Scientist: A proline sits on an arginine-rich loop at this site on our target, a transcription regulator PadR N-terminal domain-containing protein.

The target sequence is: MQDVVLALLVKAPSHGYDLRGRLAAALGPLGDELNPGQVYVTLGRLEKAGLVVQVREDVPVRGPRRRVYGVTEAGLARVGGWLGESAGPRADVAEFHLKLIAAAESGLADPVALVDDRRRELMGALAETQRAVLAYGTGAEPALLLEGVALRLQADLRWLEACGRVWAARTPRGGDA

The starting 63-residue minibinder is: MSFPEYFYEEAAMQYPFEVQDAVNEALEIVEKNADPDIDPEELFLRMRSVALRILREYEERNS

Predicted complex (target, then binder):
């Protein structure tokens, strides 16, 4: 969640209330359990870590002061690093989904390229896992773990095919204008 | 998001301006006096408790 919040702030500085709406829209189903206080706590933690900063303060005629948050150089580096790092072949699909959203929102990486890199990583892991199953002997007790890992990798690869089609269909409209 | 913004958008507009101003002032004091190293979740819960107490007192006076 922290990295998605940072990616949204890379795109545009935001009031905390507006950011909550933007985060819910970006998270989709992953935001179903997002409670109102989580954005407040997340921003506080990011500010304490020096990853976001108040860039201005709006003082309305009525109501509390409104803090506008922006990303710092450290925050930008944090998101860029996270988008470029390998989470390993066993990482949760939800995290990779968030990377695709964050890449699209921030403009710091191409979602289609991230999908292609991830597919390549998982195909390598699957081949290695299948070789290990053969070395232990198909059906042997030690091979049961590796057979389970191979099934998960195959499911993730099929999911990544769908990701590639969806994100390629959203190819940038803003091109070279 | 500061907690005063969160509270204002979620609840405070249901109350008279006098109550809104009292909550906002109390929350500014809590935030100003908090340890700079306080965990943001602890600060959130502390501020929520103060806001709810003020609202509860208002409702008791006007019930």

Colleague: That is target Pro64, and beside its loop lies a target helix bearing Tyr40, Val41, Arg45 and Lys48. All structures and binding effects here are computed, not measured.

Scientist: Call the best design so far the reference. Does E9Y/N24W in the binder favour or disfavour binding?

Colleague: It is predicted to do neither, so the starting design remains the reference. There, binder Glu9 meets target Tyr17 and pairs with Arg66, while binder Asn24 rests on target Pro64. The variant has no reliable pose to show what replaces those contacts.

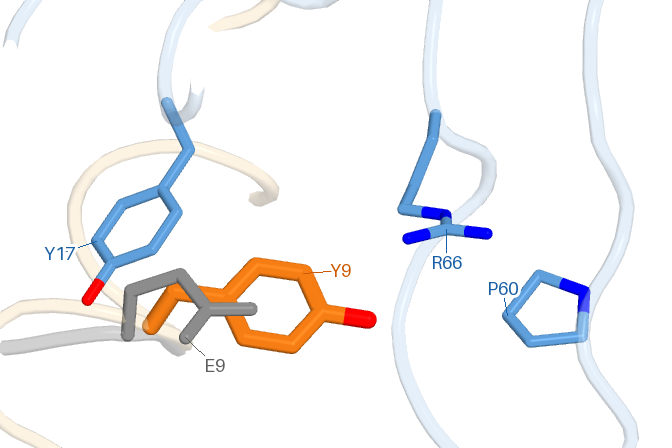
E9Y is shown with the old side chain gray, the new one orange, and target Tyr17, Pro60 and Arg66 blue. Each close-up shows one of several predicted models, with close polar atoms joined by dashes; some don't hold up in repeat predictions, and the text doesn't count them.

Scientist: Does S2D/P40D gain or lose affinity?

Colleague: It loses predicted affinity. In the reference, binder Ser2 lies against target Arg67, and binder Pro40 against target Val41, Gly44 and Arg45. The aspartates cannot be placed confidently, but adding negative charge near a basic surface is apparently not enough.

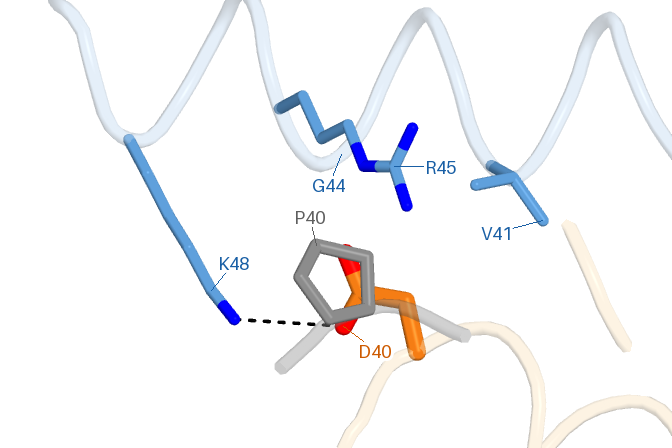
P40D is shown with target Val41, Gly44, Arg45 and Lys48.

Scientist: Does E5Y/P40W bind better or worse than the reference?

Colleague: Worse, by prediction. It replaces binder Pro40 along with Glu5, which contacts target Arg66 and hydrogen-bonds to the Arg67 backbone. Large rings may fit these spots poorly, though the pose is uncertain.

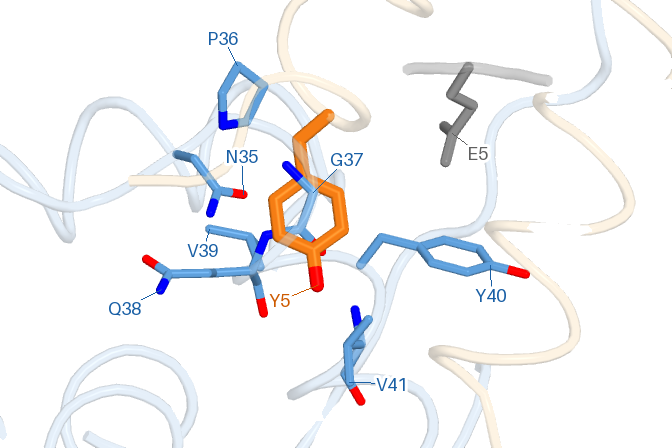
E5Y is overlaid on the reference pose near target Pro36, Gly37 and Tyr40.

Scientist: Is E9Y/M13E/Q20R an improvement?

Colleague: Yes, a large predicted improvement, and it becomes the reference. Binder Tyr9 trades the salt bridge with target Arg66 for packing against Pro64 and Arg66 and hydrogen bonds to the Arg62 and Pro64 backbone. A ring tipped with a hydroxyl seems suited to this loop. Binder Glu13 and Arg20 make no lasting contact, yet E9Y brings no gain when paired with N24W, so tyrosine cannot take sole credit.

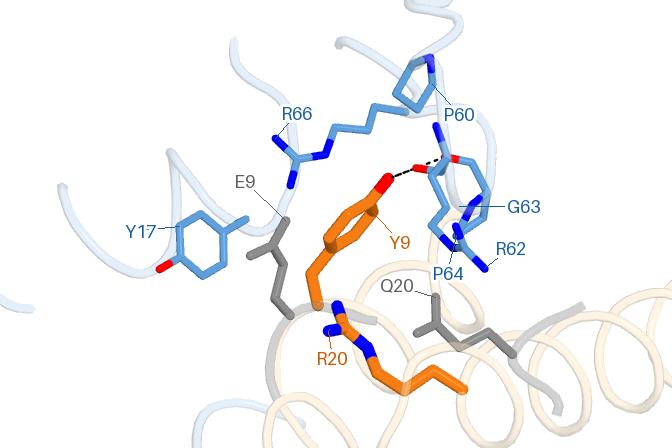
E9Y and Q20R are shown with target Arg62, Gly63, Pro64 and Arg66.

Scientist: How does Y9V/D37K/D39A affect the thermodynamic favourability of binding?

Colleague: It goes down sharply in the prediction, and no dependable pose emerges. Valine cannot supply the side-chain hydrogen bonds of binder Tyr9. The other substitutions make a binder loop more positive beside target Lys48, which may repel it.

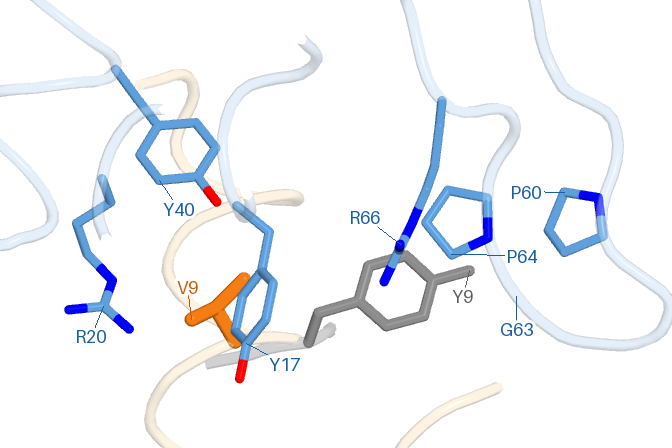
Y9V is overlaid on the reference pose near target Pro60, Pro64 and Arg66.

Scientist: Does Y9S/E41D favour binding?

Colleague: It is predicted to disfavour it strongly. Serine keeps a hydroxyl without tyrosine's reach, and aspartate shortens binder Glu41, which touches target Val41 and pairs with Arg45. Both may fall short of their partners, though their placement is unresolved.

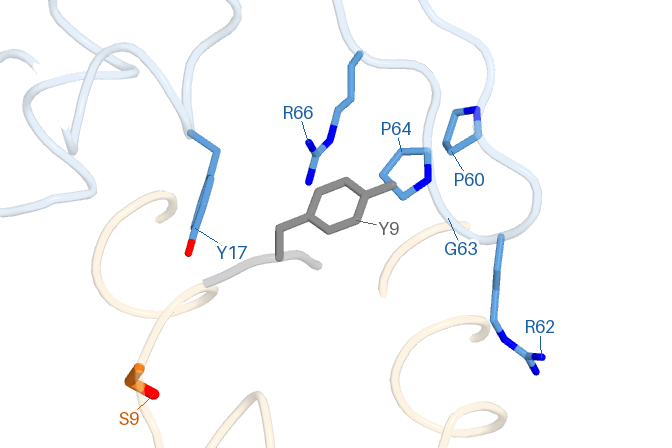
Y9S is overlaid on the reference pose near target Arg62, Pro64 and Arg66.

Scientist: Does N24L/E41A gain or lose affinity?

Colleague: It loses a great deal of computed affinity. Binder Leu24 keeps target Pro64 and adds Gly63, while binder Ala41 keeps target Val41 but gives up the Arg45 salt bridge. Binder Asp39 picks up that arginine, seemingly without compensating, and binder Phe3 comes away from target Tyr40 and Val41.

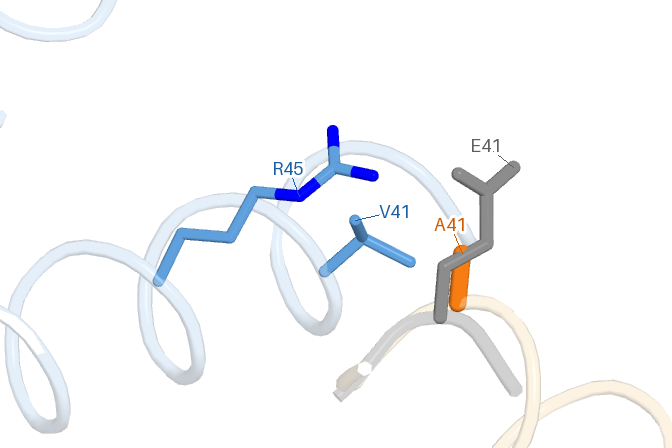
E41A is shown with target Val41 and Arg45.

Scientist: Is binding better or worse with Y6S/Y9M/E31D?

Colleague: Far worse, as modelled, with no trustworthy pose. In the reference, binder Tyr6 covers target Pro36, Gly37 and Tyr40, binder Tyr9 holds the target loop, and binder Glu31 pairs with target Arg67. Losing both rings plausibly removes much of the packing.

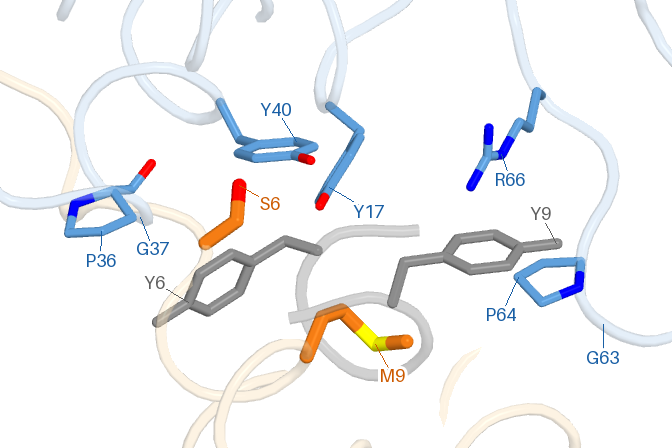
Y9M and Y6S are overlaid on the reference pose near target Pro36, Tyr40, Pro64 and Arg66.

Scientist: Does M1T/P4Y/P40E improve binding?

Colleague: No, it is a large predicted regression. Binder Met1 and Pro40 both rest on target Gly44 in the reference, while binder Pro4 only grazes target Pro64. Polar replacements may suit the bare surface at that glycine poorly, but the variant's arrangement is unclear.

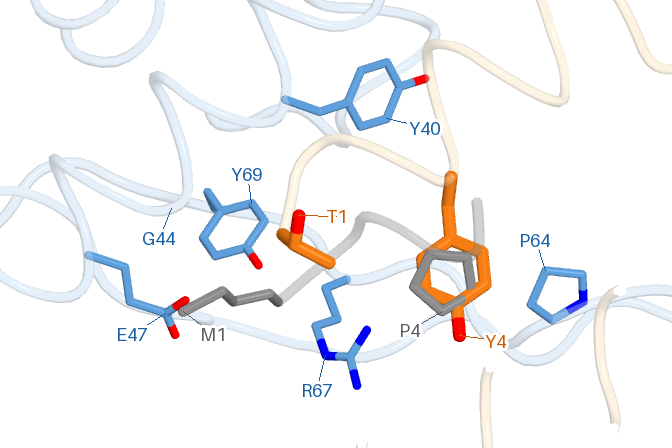
P4Y and M1T are overlaid on the reference pose near target Gly44, Pro64 and Arg67.

Scientist: What does I38E/D39N do to the favourability of binding?

Colleague: The computed favourability falls steeply. The backbone hydrogen bond from binder Ile38 to target Lys48 fades to a glancing contact, and binder position 39 stays marginal. The binder's first residues also lose contacts with target Arg67, Tyr40 and Val41, so the altered loop may affect how the whole binder sits.

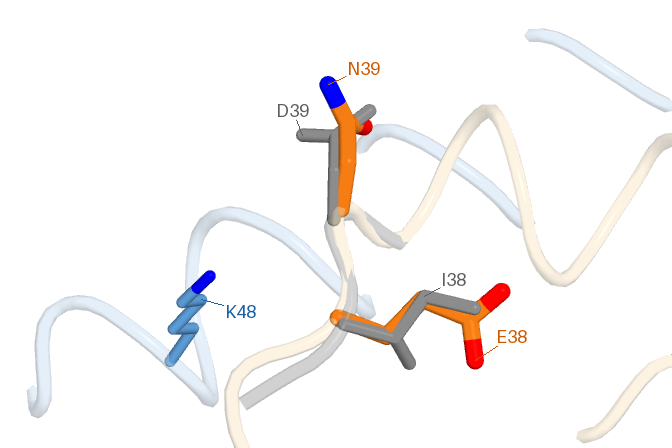
I38E and D39N are shown with target Lys48.

Scientist: Does P4V/N24W favour or disfavour binding?

Colleague: It favours binding in the prediction and becomes the reference. Binder Val4 packs against target Pro64, which the proline only brushed, and binder Trp24 covers target Gly63 as well as Pro64. More nonpolar surface around this loop is a likely reason, though neither substitution is tested alone.

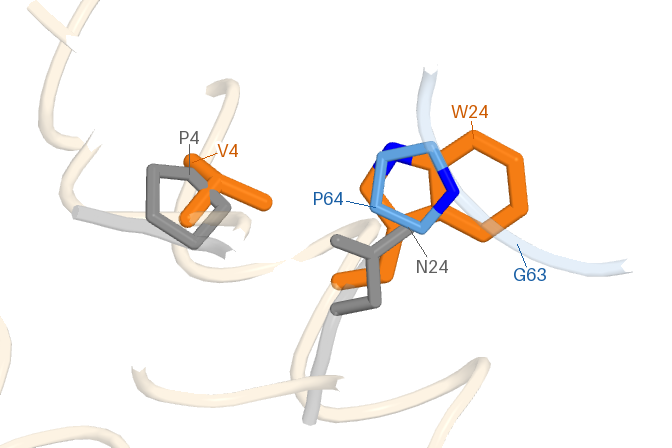
N24W and P4V are shown with target Gly63 and Pro64.

Scientist: Does Y9E/E13A/W24N gain or lose affinity?

Colleague: It suffers a large predicted loss, and the binder docks differently. Binder Glu9 now bonds to target Arg67 instead of the Arg62 and Pro64 backbone, while binder position 24 leaves the loop for target Asn35 and Gly37. The two rings may together help set the orientation.

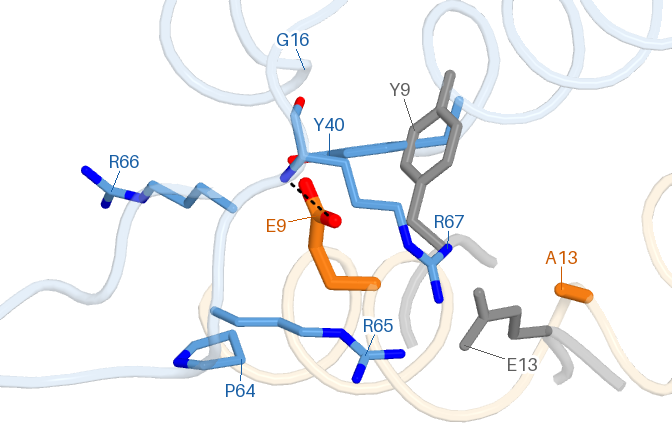
Y9E and E13A are shown near target Tyr40, Pro64, Arg66 and Arg67, with the old binder laid onto the new pose.

Scientist: Does M1Q/E5Q/E10P leave binding better or worse?

Colleague: Much worse, by prediction, and without a settled pose. In the reference, binder Met1 and Glu5 bond to target Arg67, while binder Glu10 lies against target Tyr17, pairs with Arg20 and hydrogen-bonds to Tyr40. Proline removes that carboxylate and may also distort the binder's first helix.

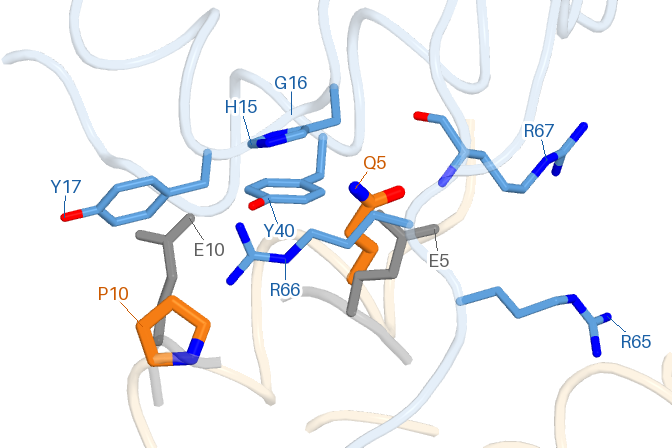
E5Q and E10P are overlaid on the reference pose near target Tyr17, Tyr40, Arg66 and Arg67.

Scientist: Is E10V/D39N/F44I an improvement?

Colleague: No, a large regression is predicted. Binder Val10 touches target Arg20 and Pro36 but cannot make glutamate's salt bridge or hydrogen bond. Binder Ile44 only skims target Tyr40, whereas phenylalanine covers target Gly37 and Val41. Either loss could matter; binder position 39 has little contact to lose.

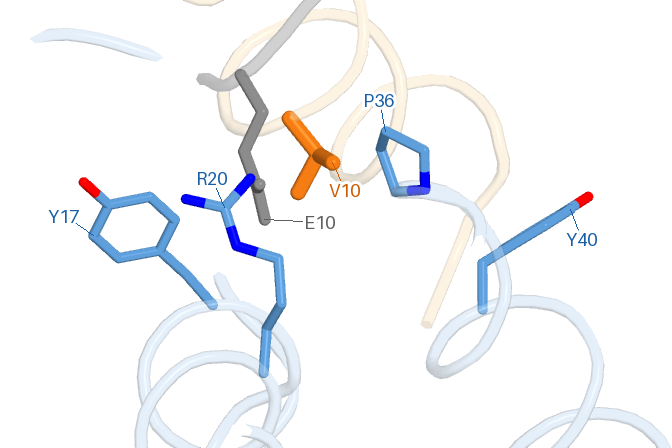
E10V is shown with target Tyr17, Arg20, Pro36 and Tyr40.

Scientist: How does Y8F/F44W affect the favourability of binding?

Colleague: It drops greatly in the model, and the local contacts do not explain why. Binder Phe8 still meets target Gly63 and Pro64, and binder Trp44 keeps target Gly37 and Val41 while adding Tyr40. Further off, binder Met1 and Ser2 lose hydrogen bonds to target Arg67 and Tyr69, perhaps reflecting a shift in fit.

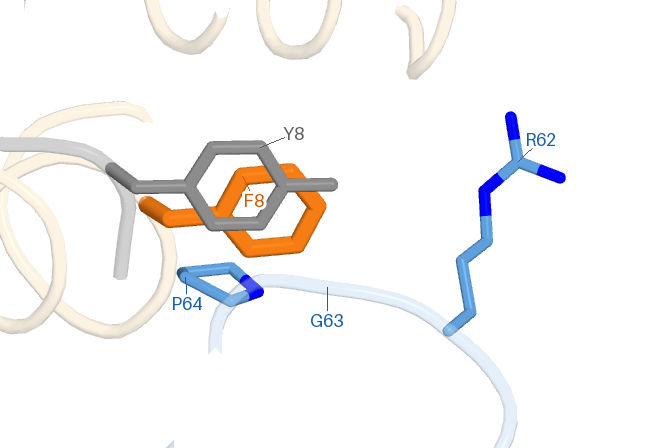
Y8F is shown with target Arg62, Gly63 and Pro64.

Scientist: Does E10V/F17W favour or disfavour binding?

Colleague: It is expected to disfavour it strongly. Binder Trp17 lies on target Arg62 just as phenylalanine does, but binder Val10 retains only target Tyr17. Both variants carrying E10V fare badly, which suggests that the polar links to target Arg20 and Tyr40 matter.

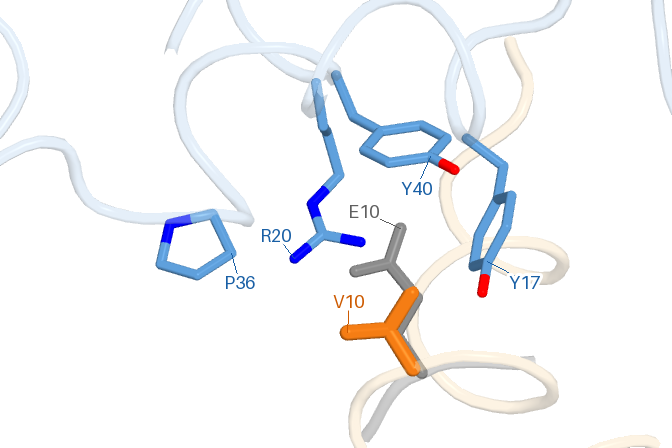
E10V is shown among target Tyr17, Arg20, Pro36 and Tyr40.

Scientist: Does S2G/W24Q gain or lose affinity?

Colleague: It loses modelled affinity. Binder Gly2 keeps the backbone hydrogen bond to target Tyr69 but not serine's packing against Tyr40 and Tyr69. Binder Gln24 still reaches target Gly63 and Pro64, presumably with less nonpolar surface than tryptophan offers.

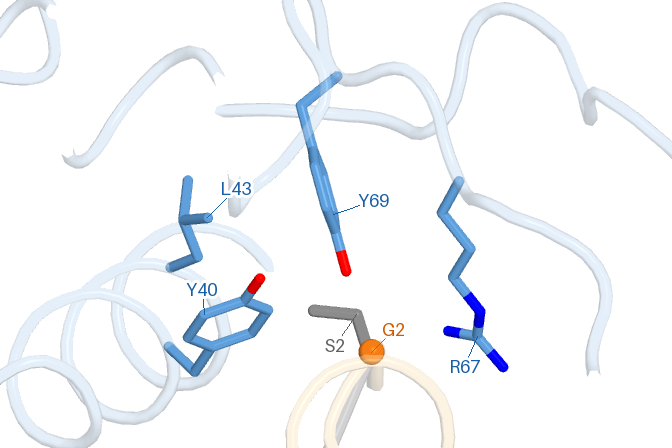
S2G is shown with target Tyr40, Leu43, Arg67 and Tyr69.

Scientist: Does F17L/A22I/W24E bind better or worse?

Colleague: Worse, according to the prediction. Binder Leu17 and Glu24 keep their partners on the target loop, and binder position 22 stays off the interface, but binder Met1 and Ser2 lose bonds to target Arg67 and Tyr69. Aromatic rings may cover the loop better.

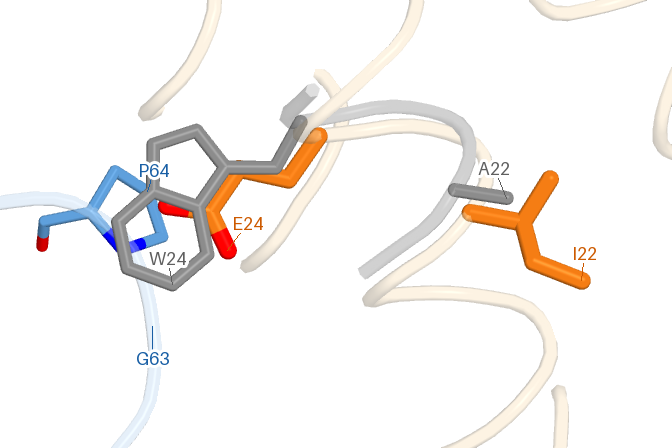
W24E and A22I are shown with target Gly63 and Pro64.

Scientist: Does Y6I/Y8Q/P40Y represent an improvement?

Colleague: No, it is a large computed regression, with an uncertain pose. It removes the binder rings lying on target Pro36, Gly37 and Tyr40 and on Gly63 and Pro64. A tyrosine in place of compact binder Pro40 may also crowd the target helix at Gly44.

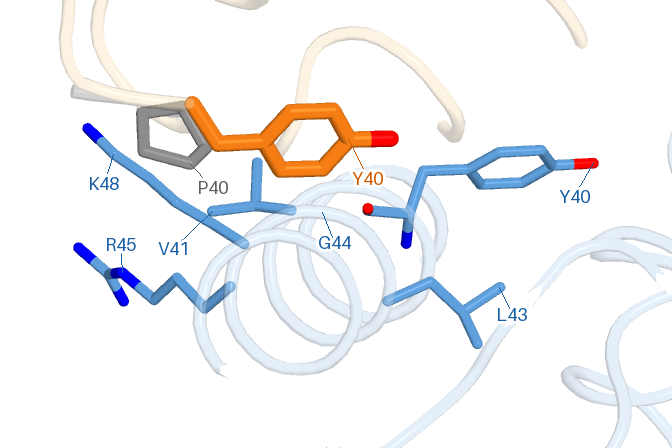
P40Y is overlaid on the reference pose near target Val41, Gly44, Arg45 and Lys48.

Scientist: Which design is best overall?

Colleague: The one carrying P4V/E9Y/M13E/Q20R/N24W, which has a confidently modelled interface and is predicted to bind far better than the start.

Its sequence is: MSFVEYFYYEAAEQYPFEVRDAVWEALEIVEKNADPDIDPEELFLRMRSVALRILREYEERNS

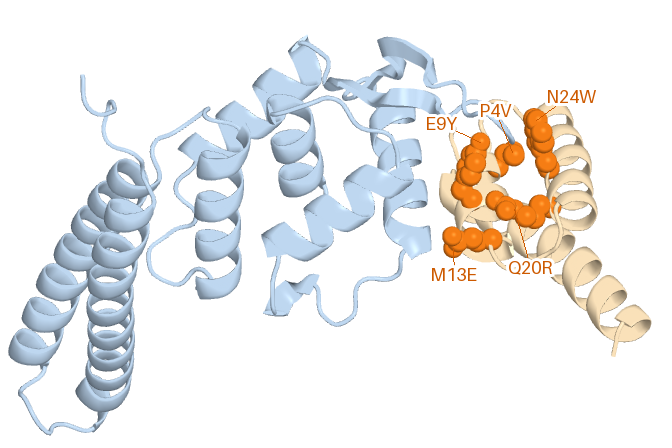
The final complex is shown with the target pale blue, the binder pale orange, and side chains that differ from the start as orange spheres.

Scientist: What does this target want from a binder?

Colleague: The predictions favour aromatic and nonpolar side chains around the target loop from Arg62 to Pro64: binder Val4, Tyr8, Phe17 and Trp24, with Tyr9 also hydrogen-bonding to the loop's backbone. Against the target helix, they favour binder Phe3, Tyr6, Phe44 and a compact Pro40. Acids seem most useful where they reach a specific partner: binder Glu10 with target Arg20 and Tyr40, binder Glu41 with target Arg45, and binder Glu5 with the target Arg67 backbone.

Because the substitutions come in groups, each preference is an inference. With that caution, the predictions argue against removing those rings or acids, putting bulk or charge at binder position 40, and disturbing the binder's first residues or its loop at positions 37 to 39. Even swapping one aromatic for another, as in Y8F/F44W, cannot be assumed safe.